# Side-chain swaps in a nanobody against a Mycobacterium marinum AMP-binding enzyme

The target is an AMP-binding enzyme from Mycobacterium marinum.

Target sequence: QYLGRADEQVKIRGYRIECGEVTAALTALDGVEQAIVIARDDTPGQPRLVAYYTTTSGTRLDTTDIRTSLSQVLPPYMVPAAFIEIDQLPL

Starting nanobody, numbered sequentially along the chain: QVQLQESGGGLVQAGGSLRLSCAASGSISSINPWTWYRQAPGKQREWVATMYSSGSIDYASSVEGRFTLSRDNAKNTVYLQMNSLKPEDTAVYYCNLKDEEDRYWGQGTQVTVSS

The two are predicted to dock like this:
């Protein structure tokens, strides 16, 4: 009987991705305080990974630099399509 | 349940070649990618190459043109051919396979490239 793990695993381009693995890699970057990666289906049938993150006080991070850093540690299919800085993650 | 075993590491002079193997015991899904990573002492783990179930391959820019990933499905084994090795390639190399239910890692094989 399948119960699913919809909030932690997603399929992108037919490949299973654990969002927690991507979140861990993003949180490990200098200047990132907190992060969460989720699959968004803004275009029906075409889910994509979106990263939401906060920065440590006084830190500025360019999304291009974040993407470059993640590309060194993750295969391309696991790198989020979008990176969105927010003031705080939901509890 | 799947176990992965890397082999083929060693000590080689710069410019030399090594072939790493990652053998899987058990049944694996052909749709899950095979990935190689490497980690040098004191450094962050680095992605090296990924082979997709379609046979397509992505390489990190630092190894493209020098490393070649291939697969032998009869042996459940992926090979990483490493040519024109540089001291910067020195690391423990790990393979990774994600099945439908779990992710599997090997214990790693050491590659040391001397100048």

All structures and binding outcomes here are computational predictions, and none has been measured.

## Round 1: T50S

With T50S in CDR2, the nanobody ranks worse than the starting design, which remains the baseline. Thr50 only grazes the target's Pro75 and Tyr77, yet without its methyl group the model cannot place the binder confidently. Such faint contacts do not readily explain the drop.

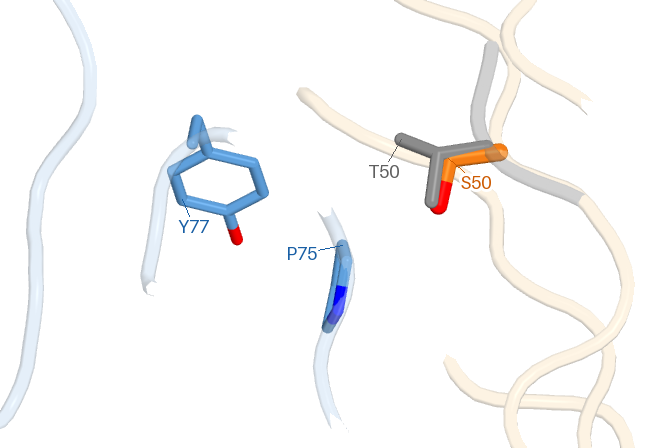
T50S, with the old side chain in gray, the new one in orange, and target residues Pro75 and Tyr77 in blue. These views use one predicted model apiece and draw its polar contacts as dashes; a bond that most other predictions lack is treated as absent in the text.

## Round 2: Y52S

The CDR2 swap Y52S sharply decreases predicted affinity and is discarded. Tyr52 lies against the target's Tyr15, on a strand, and Tyr77, in a helix. Serine yields no reliable complex, probably because it is too small to span the two rings.

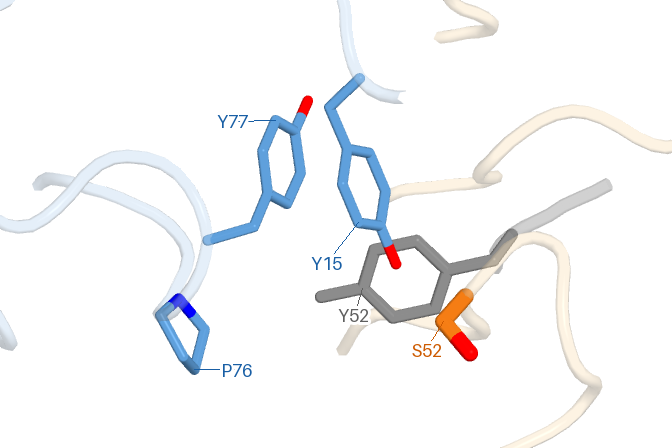
Y52S beside target residues Tyr15, Pro76 and Tyr77.

## Round 3: D58F

D58F, also in CDR2, underperforms the baseline in silico by a wide margin, so Asp58 stays. The aspartate rests on the target's Pro76, while the variant has no dependable binding mode. Aromatic rings often stack well on proline, but this spot may favor a smaller or more polar group.

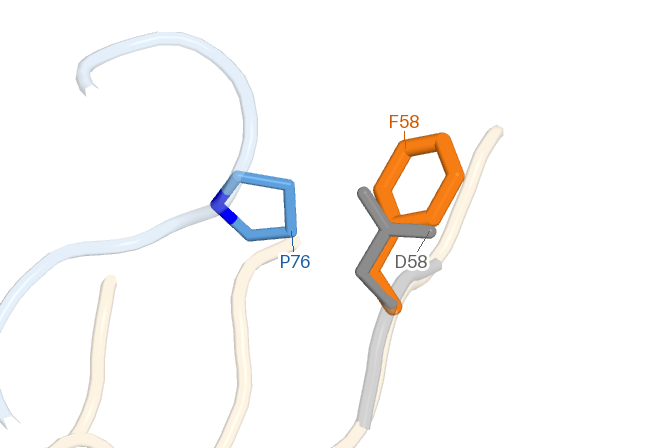
D58F laid onto the earlier design's pose, near target Pro76.

## Round 4: Y52F

Y52F makes the nanobody less likely to bind, by the model, and is set aside. Phenylalanine keeps the ring that meets the target's Tyr15 and Tyr77, but the binder's placement becomes uncertain. The hydroxyl seems to matter, though the packing contacts do not show why.

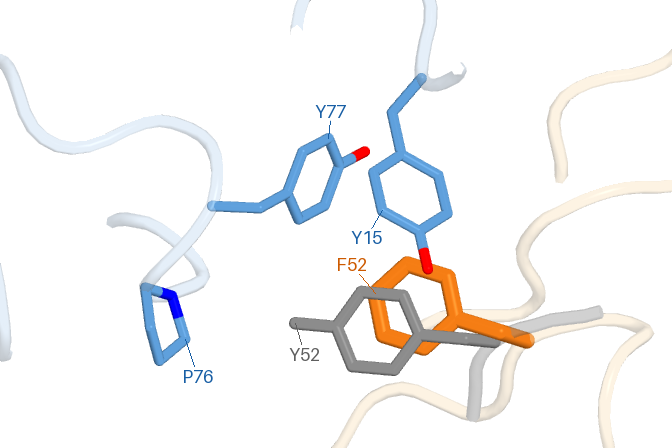
Y52F with the target's Tyr15, Pro76 and Tyr77.

## Round 5: I31V+T35S+Y52F

Spanning CDR1 and CDR2, I31V+T35S+Y52F ranks far worse and leaves the baseline unchanged. Ile31 brushes the target's Tyr15, Thr35 brushes its Pro75, and Tyr52 lies on its Tyr15 and Tyr77. Each swap trims a side chain, and no convincing complex forms. Small losses may add up, but their shares cannot be separated.

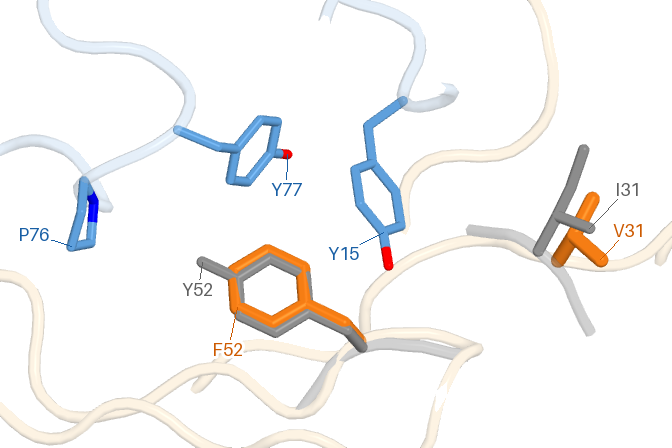
Y52F and I31V overlaid on the earlier pose, with target Tyr15, Pro76 and Tyr77.

## Round 6: D99K

Predicted affinity decreases with D99K in CDR3, so Asp99 is retained. It lightly touches the target's Arg16, whereas the lysine variant cannot be positioned reliably. A positive charge near that arginine could be unwelcome, although so slight a contact is thin evidence.

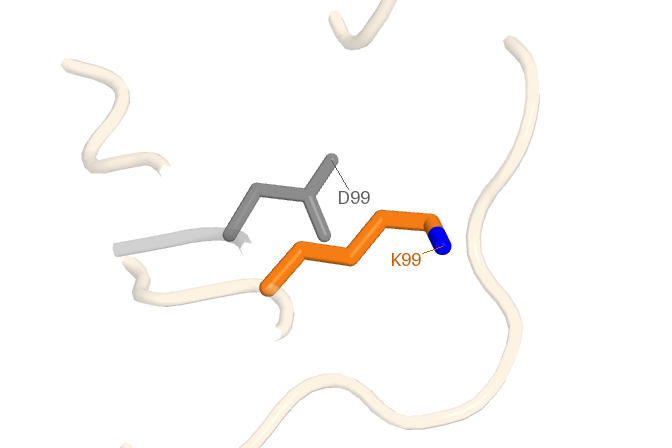
D99K, with no target residue close enough to be drawn.

## Round 7: K98F

K98F in CDR3 outperforms the starting design in silico and becomes the baseline. Lys98 sits against the target's Glu18 and forms a salt bridge with it, while Phe98 leans on the target's Arg16 instead. The binder's Arg103 stops packing against target Glu21 but keeps their salt bridge. An aromatic ring can lie favorably along an arginine, which may outweigh the lost contacts.

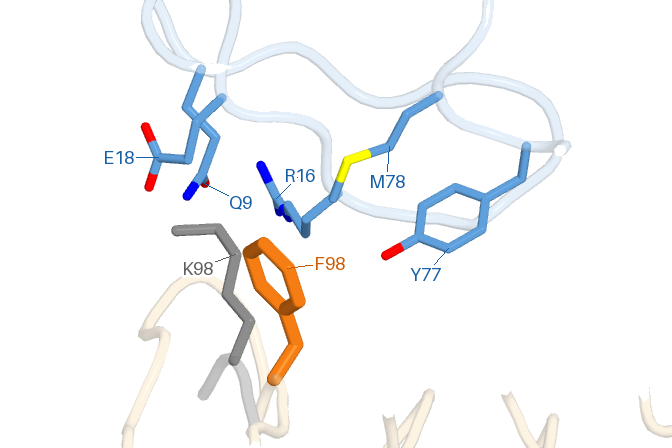
K98F among target residues Gln9, Arg16, Glu18, Tyr77 and Met78.

## Round 8: Y52F

On the Phe98 baseline, Y52F ranks far worse and is dropped. Tyr52 still contacts the target's Tyr15 and Tyr77, and removing its hydroxyl again leaves the model unsure of the complex. The preference for tyrosine thus holds with either lysine or phenylalanine at binder position 98.

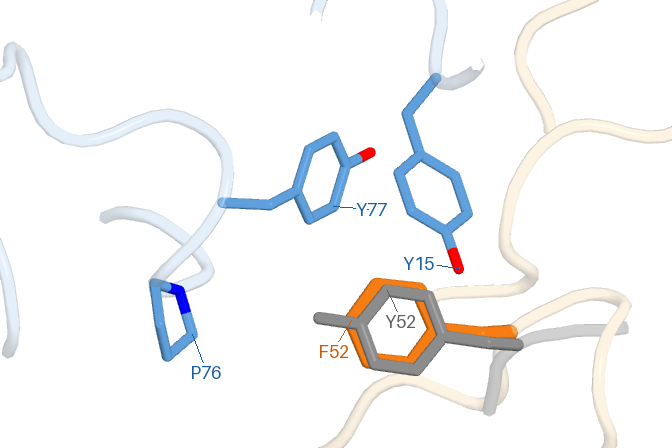
Y52F next to Tyr15, Pro76 and Tyr77 of the target.

## Round 9: R103D

The CDR3 swap R103D makes binding much less likely, by the model, and the baseline stands. Arg103 forms a salt bridge with Glu21 in a target helix. The aspartate variant has no trustworthy pose, plausibly because it takes away that glutamate's positive partner and offers another acid instead.

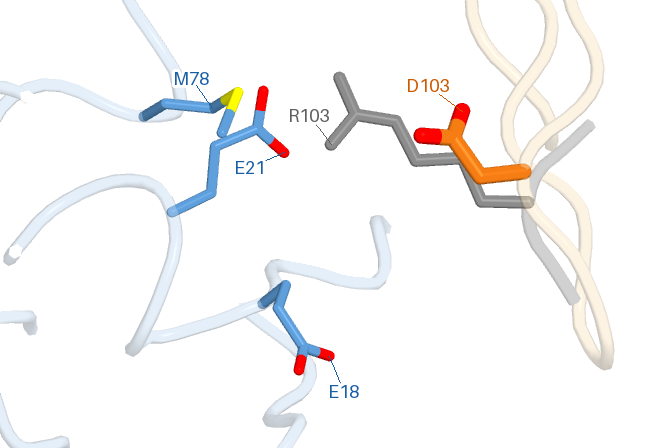
R103D with target residues Glu18, Glu21 and Met78.

## Round 10: P33L+D58T+R103E

P33L+D58T+R103E, with one swap in each CDR, greatly decreases predicted affinity and is not kept. In the baseline, Pro33 meets target Tyr77, Asp58 meets target Pro76, and Arg103 pairs with target Glu21. The variant finds no clear placement. Its charge reversal echoes round 9, but either of the other swaps could also contribute.

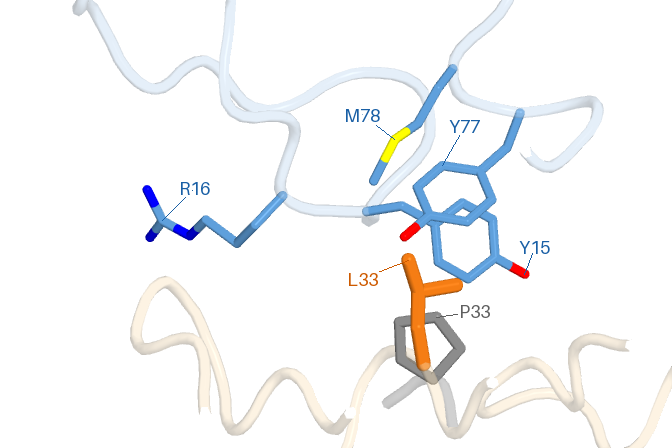
P33L superimposed on the earlier pose, near target Tyr15, Arg16, Tyr77 and Met78.

## Round 11: D58E

D58E ranks about level with the baseline, which keeps Asp58. Both acids rest against the target's Pro76. The position appears to tolerate an extra methylene when the charge is preserved, without gaining anything from the reach.

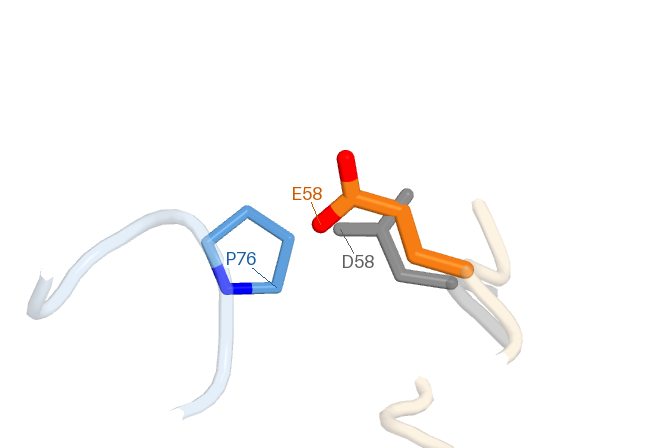
D58E beside the target's Pro76.

## Round 12: P33V

Predicted affinity increases with P33V in CDR1, and the swap is carried forward. Pro33 packs against target Tyr77 in the baseline, whereas Val33 engages both Tyr15 and Tyr77.

Other binder residues gain contacts too: Thr50 settles onto target Pro75, Ser54 makes a backbone hydrogen bond to target Tyr15, and Phe98 reaches target Ile17. Replacing proline's rigid ring with a compact, branched side chain may let the loops seat more closely.

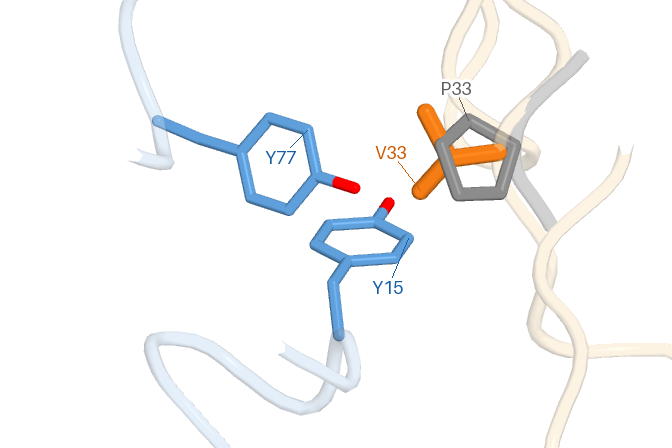
P33V with target residues Tyr15 and Tyr77.

## Round 13: Y52W+S54V+F98E

Y52W+S54V+F98E heavily underperforms the Val33 baseline in silico and is discarded. It alters Tyr52, which lies on both target tyrosines, Ser54, which hydrogen-bonds to target Tyr15, and Phe98, which covers target Arg16, Ile17 and Glu18. No credible complex emerges. Tryptophan may be too bulky, or the new glutamate may repel Glu18, but no single cause is isolated.

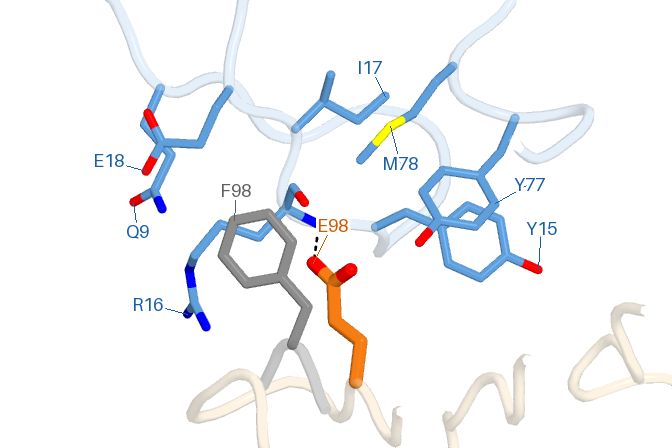
F98E amid target residues including Tyr15, Arg16, Ile17 and Glu18.

## Round 14: R103D

With Val33 in place, R103D ranks far worse, so Arg103 stays. The swap removes the salt bridge to target Glu21, and the model again cannot settle on a pose. The contacts gained with valine apparently do not compensate.

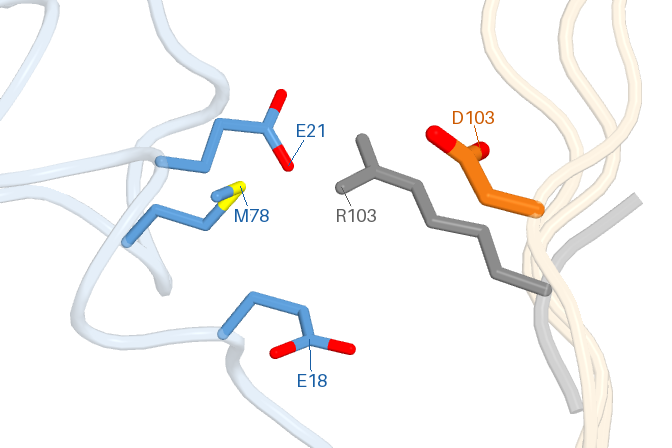
R103D near Glu18, Glu21 and Met78 of the target.

## Round 15: V33L+F98M+R103Y

By the model, V33L+F98M+R103Y is far less likely to bind, and the baseline holds. Leu33 still touches both target tyrosines. Met98 meets the target's Tyr15 and Arg16, where Phe98 covered Arg16 through Glu18. Tyr103 gives up the salt bridge to target Glu21, lying instead against Arg16 and Glu18 and hydrogen-bonding to the Arg16 backbone.

Elsewhere, the binder loses Thr50's packing with target Pro75, Ser54's hydrogen bond to target Tyr15, and Glu100's salt bridge to target Lys11. These scattered losses probably outweigh the new local contacts.

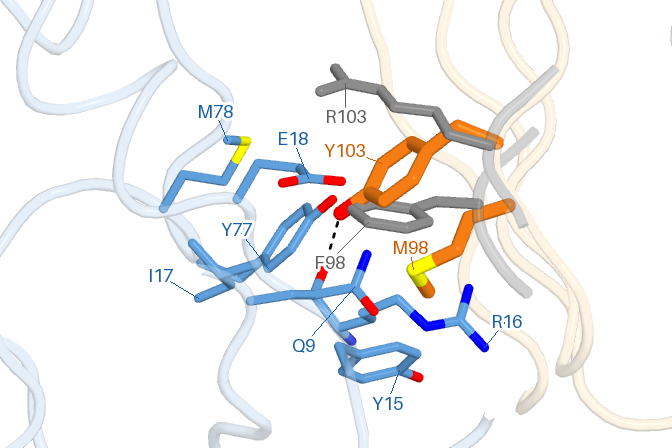
F98M and R103Y with target residues including Tyr15, Arg16, Ile17 and Glu18.

## Round 16: I31V+F98K+R103D

I31V+F98K+R103D outperforms the baseline in silico and replaces it. Val31 rests on target Tyr15, as Ile31 did. The restored Lys98 leaves the patch that phenylalanine covered, forming a salt bridge with the target's Glu21 and packing against its Met78. Asp103 sits close to Glu21 despite their like charges. The binder's Asp102 gains a backbone hydrogen bond to target Arg16 as Glu100 loses one.

R103D alone ranks far worse in both Phe98 backgrounds. A reasonable inference is that Lys98 takes over as Glu21's partner and makes the aspartate tolerable, although the gain can be credited only to the three swaps together.

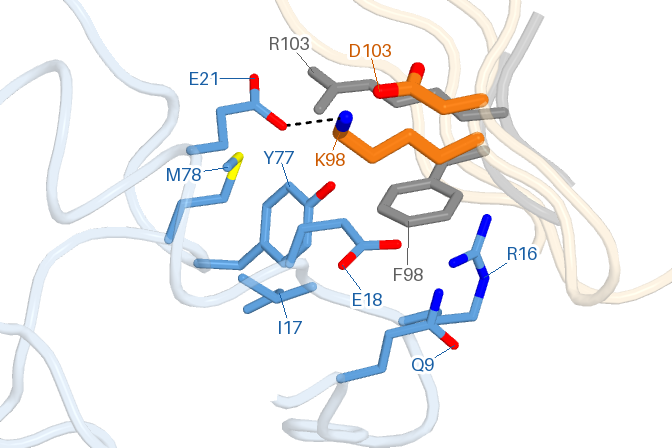
F98K and R103D with target residues including Arg16, Glu18, Glu21 and Met78.

## Round 17: V33L

V33L decreases predicted affinity, and Val33 is kept. Leucine reaches the same target residues, Tyr15 and Tyr77, but the binder's Thr50 no longer packs against target Pro75, nor Lys98 against target Met78. Thr50 loses that contact in round 15 as well, suggesting that the longer side chain props the surfaces apart.

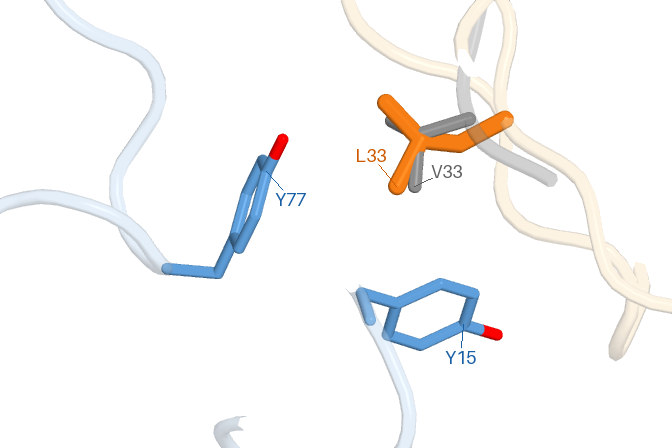
V33L beside the target's Tyr15 and Tyr77.

## Round 18: Y52R+S53T+D58L

The CDR2 combination Y52R+S53T+D58L ranks far worse and is not adopted. In the baseline, Tyr52 contacts both target tyrosines, Ser53 skims target Tyr15, and Asp58 rests on target Pro76. The variant's binding mode is unresolved. Losing Tyr52 is a plausible cause given the earlier single swaps, though the other changes may add to it.

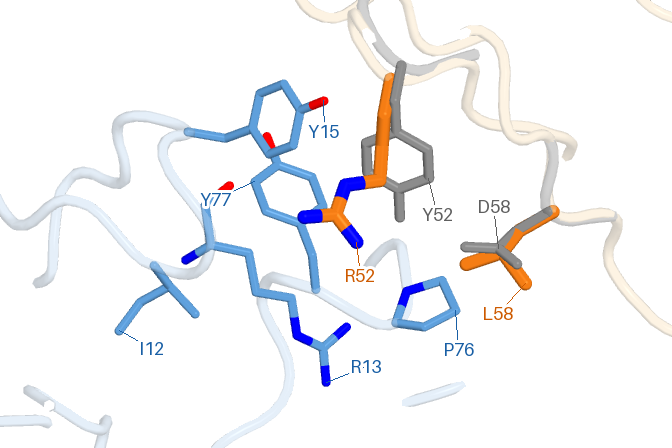
Y52R and D58L laid onto the earlier pose, with target Ile12, Arg13, Tyr15, Pro76 and Tyr77.

## The final design: I31V+P33V+R103D

The best design overall comes from round 16. It ranks far better than the start, and the model is confident of its interface. Because position 98 returns to lysine, the net change is I31V+P33V+R103D.

Final sequence: QVQLQESGGGLVQAGGSLRLSCAASGSISSVNVWTWYRQAPGKQREWVATMYSSGSIDYASSVEGRFTLSRDNAKNTVYLQMNSLKPEDTAVYYCNLKDEEDDYWGQGTQVTVSS

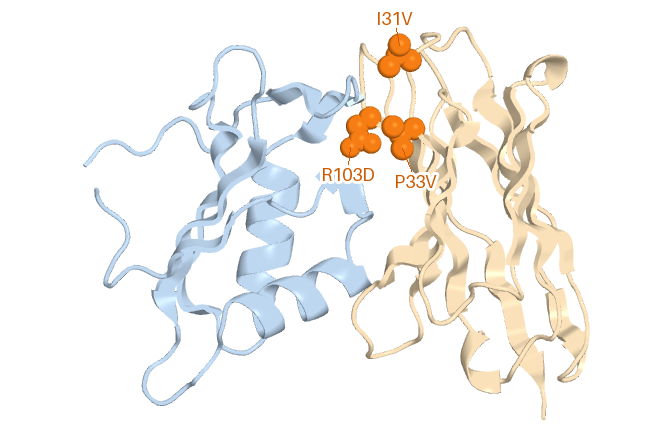
The whole final complex, with the target in pale blue, the binder in pale orange, and side chains that differ from the start as orange spheres.

## What this target wants from a binder

The predictions favor a close fit around the target's Tyr15 and Tyr77. On the binder, that means tyrosine at 52, where even phenylalanine underperforms, and valine rather than proline or leucine at 33. Val31 and the backbone hydrogen bond from Ser54 also engage Tyr15.

The target's stretch from Gln72 to Pro76 meets the binder's framework residues Tyr37, Gln44 and Trp47, the last making a backbone hydrogen bond with Gln72. No swap tests these three. Nearby, the model prefers threonine to serine at binder position 50 and accepts either acid at 58.

In CDR3, the favored arrangement has backbone hydrogen bonds from Asp99 and Asp102 to target Arg16, Glu100 paired with target Lys11, and a positive partner for target Glu21, either Arg103 or Lys98.

The predictions argue against replacing the binder's Tyr52, lengthening Val33 to leucine, placing phenylalanine at 58, and putting an acid at 103 when no other positive side chain can reach the target's Glu21.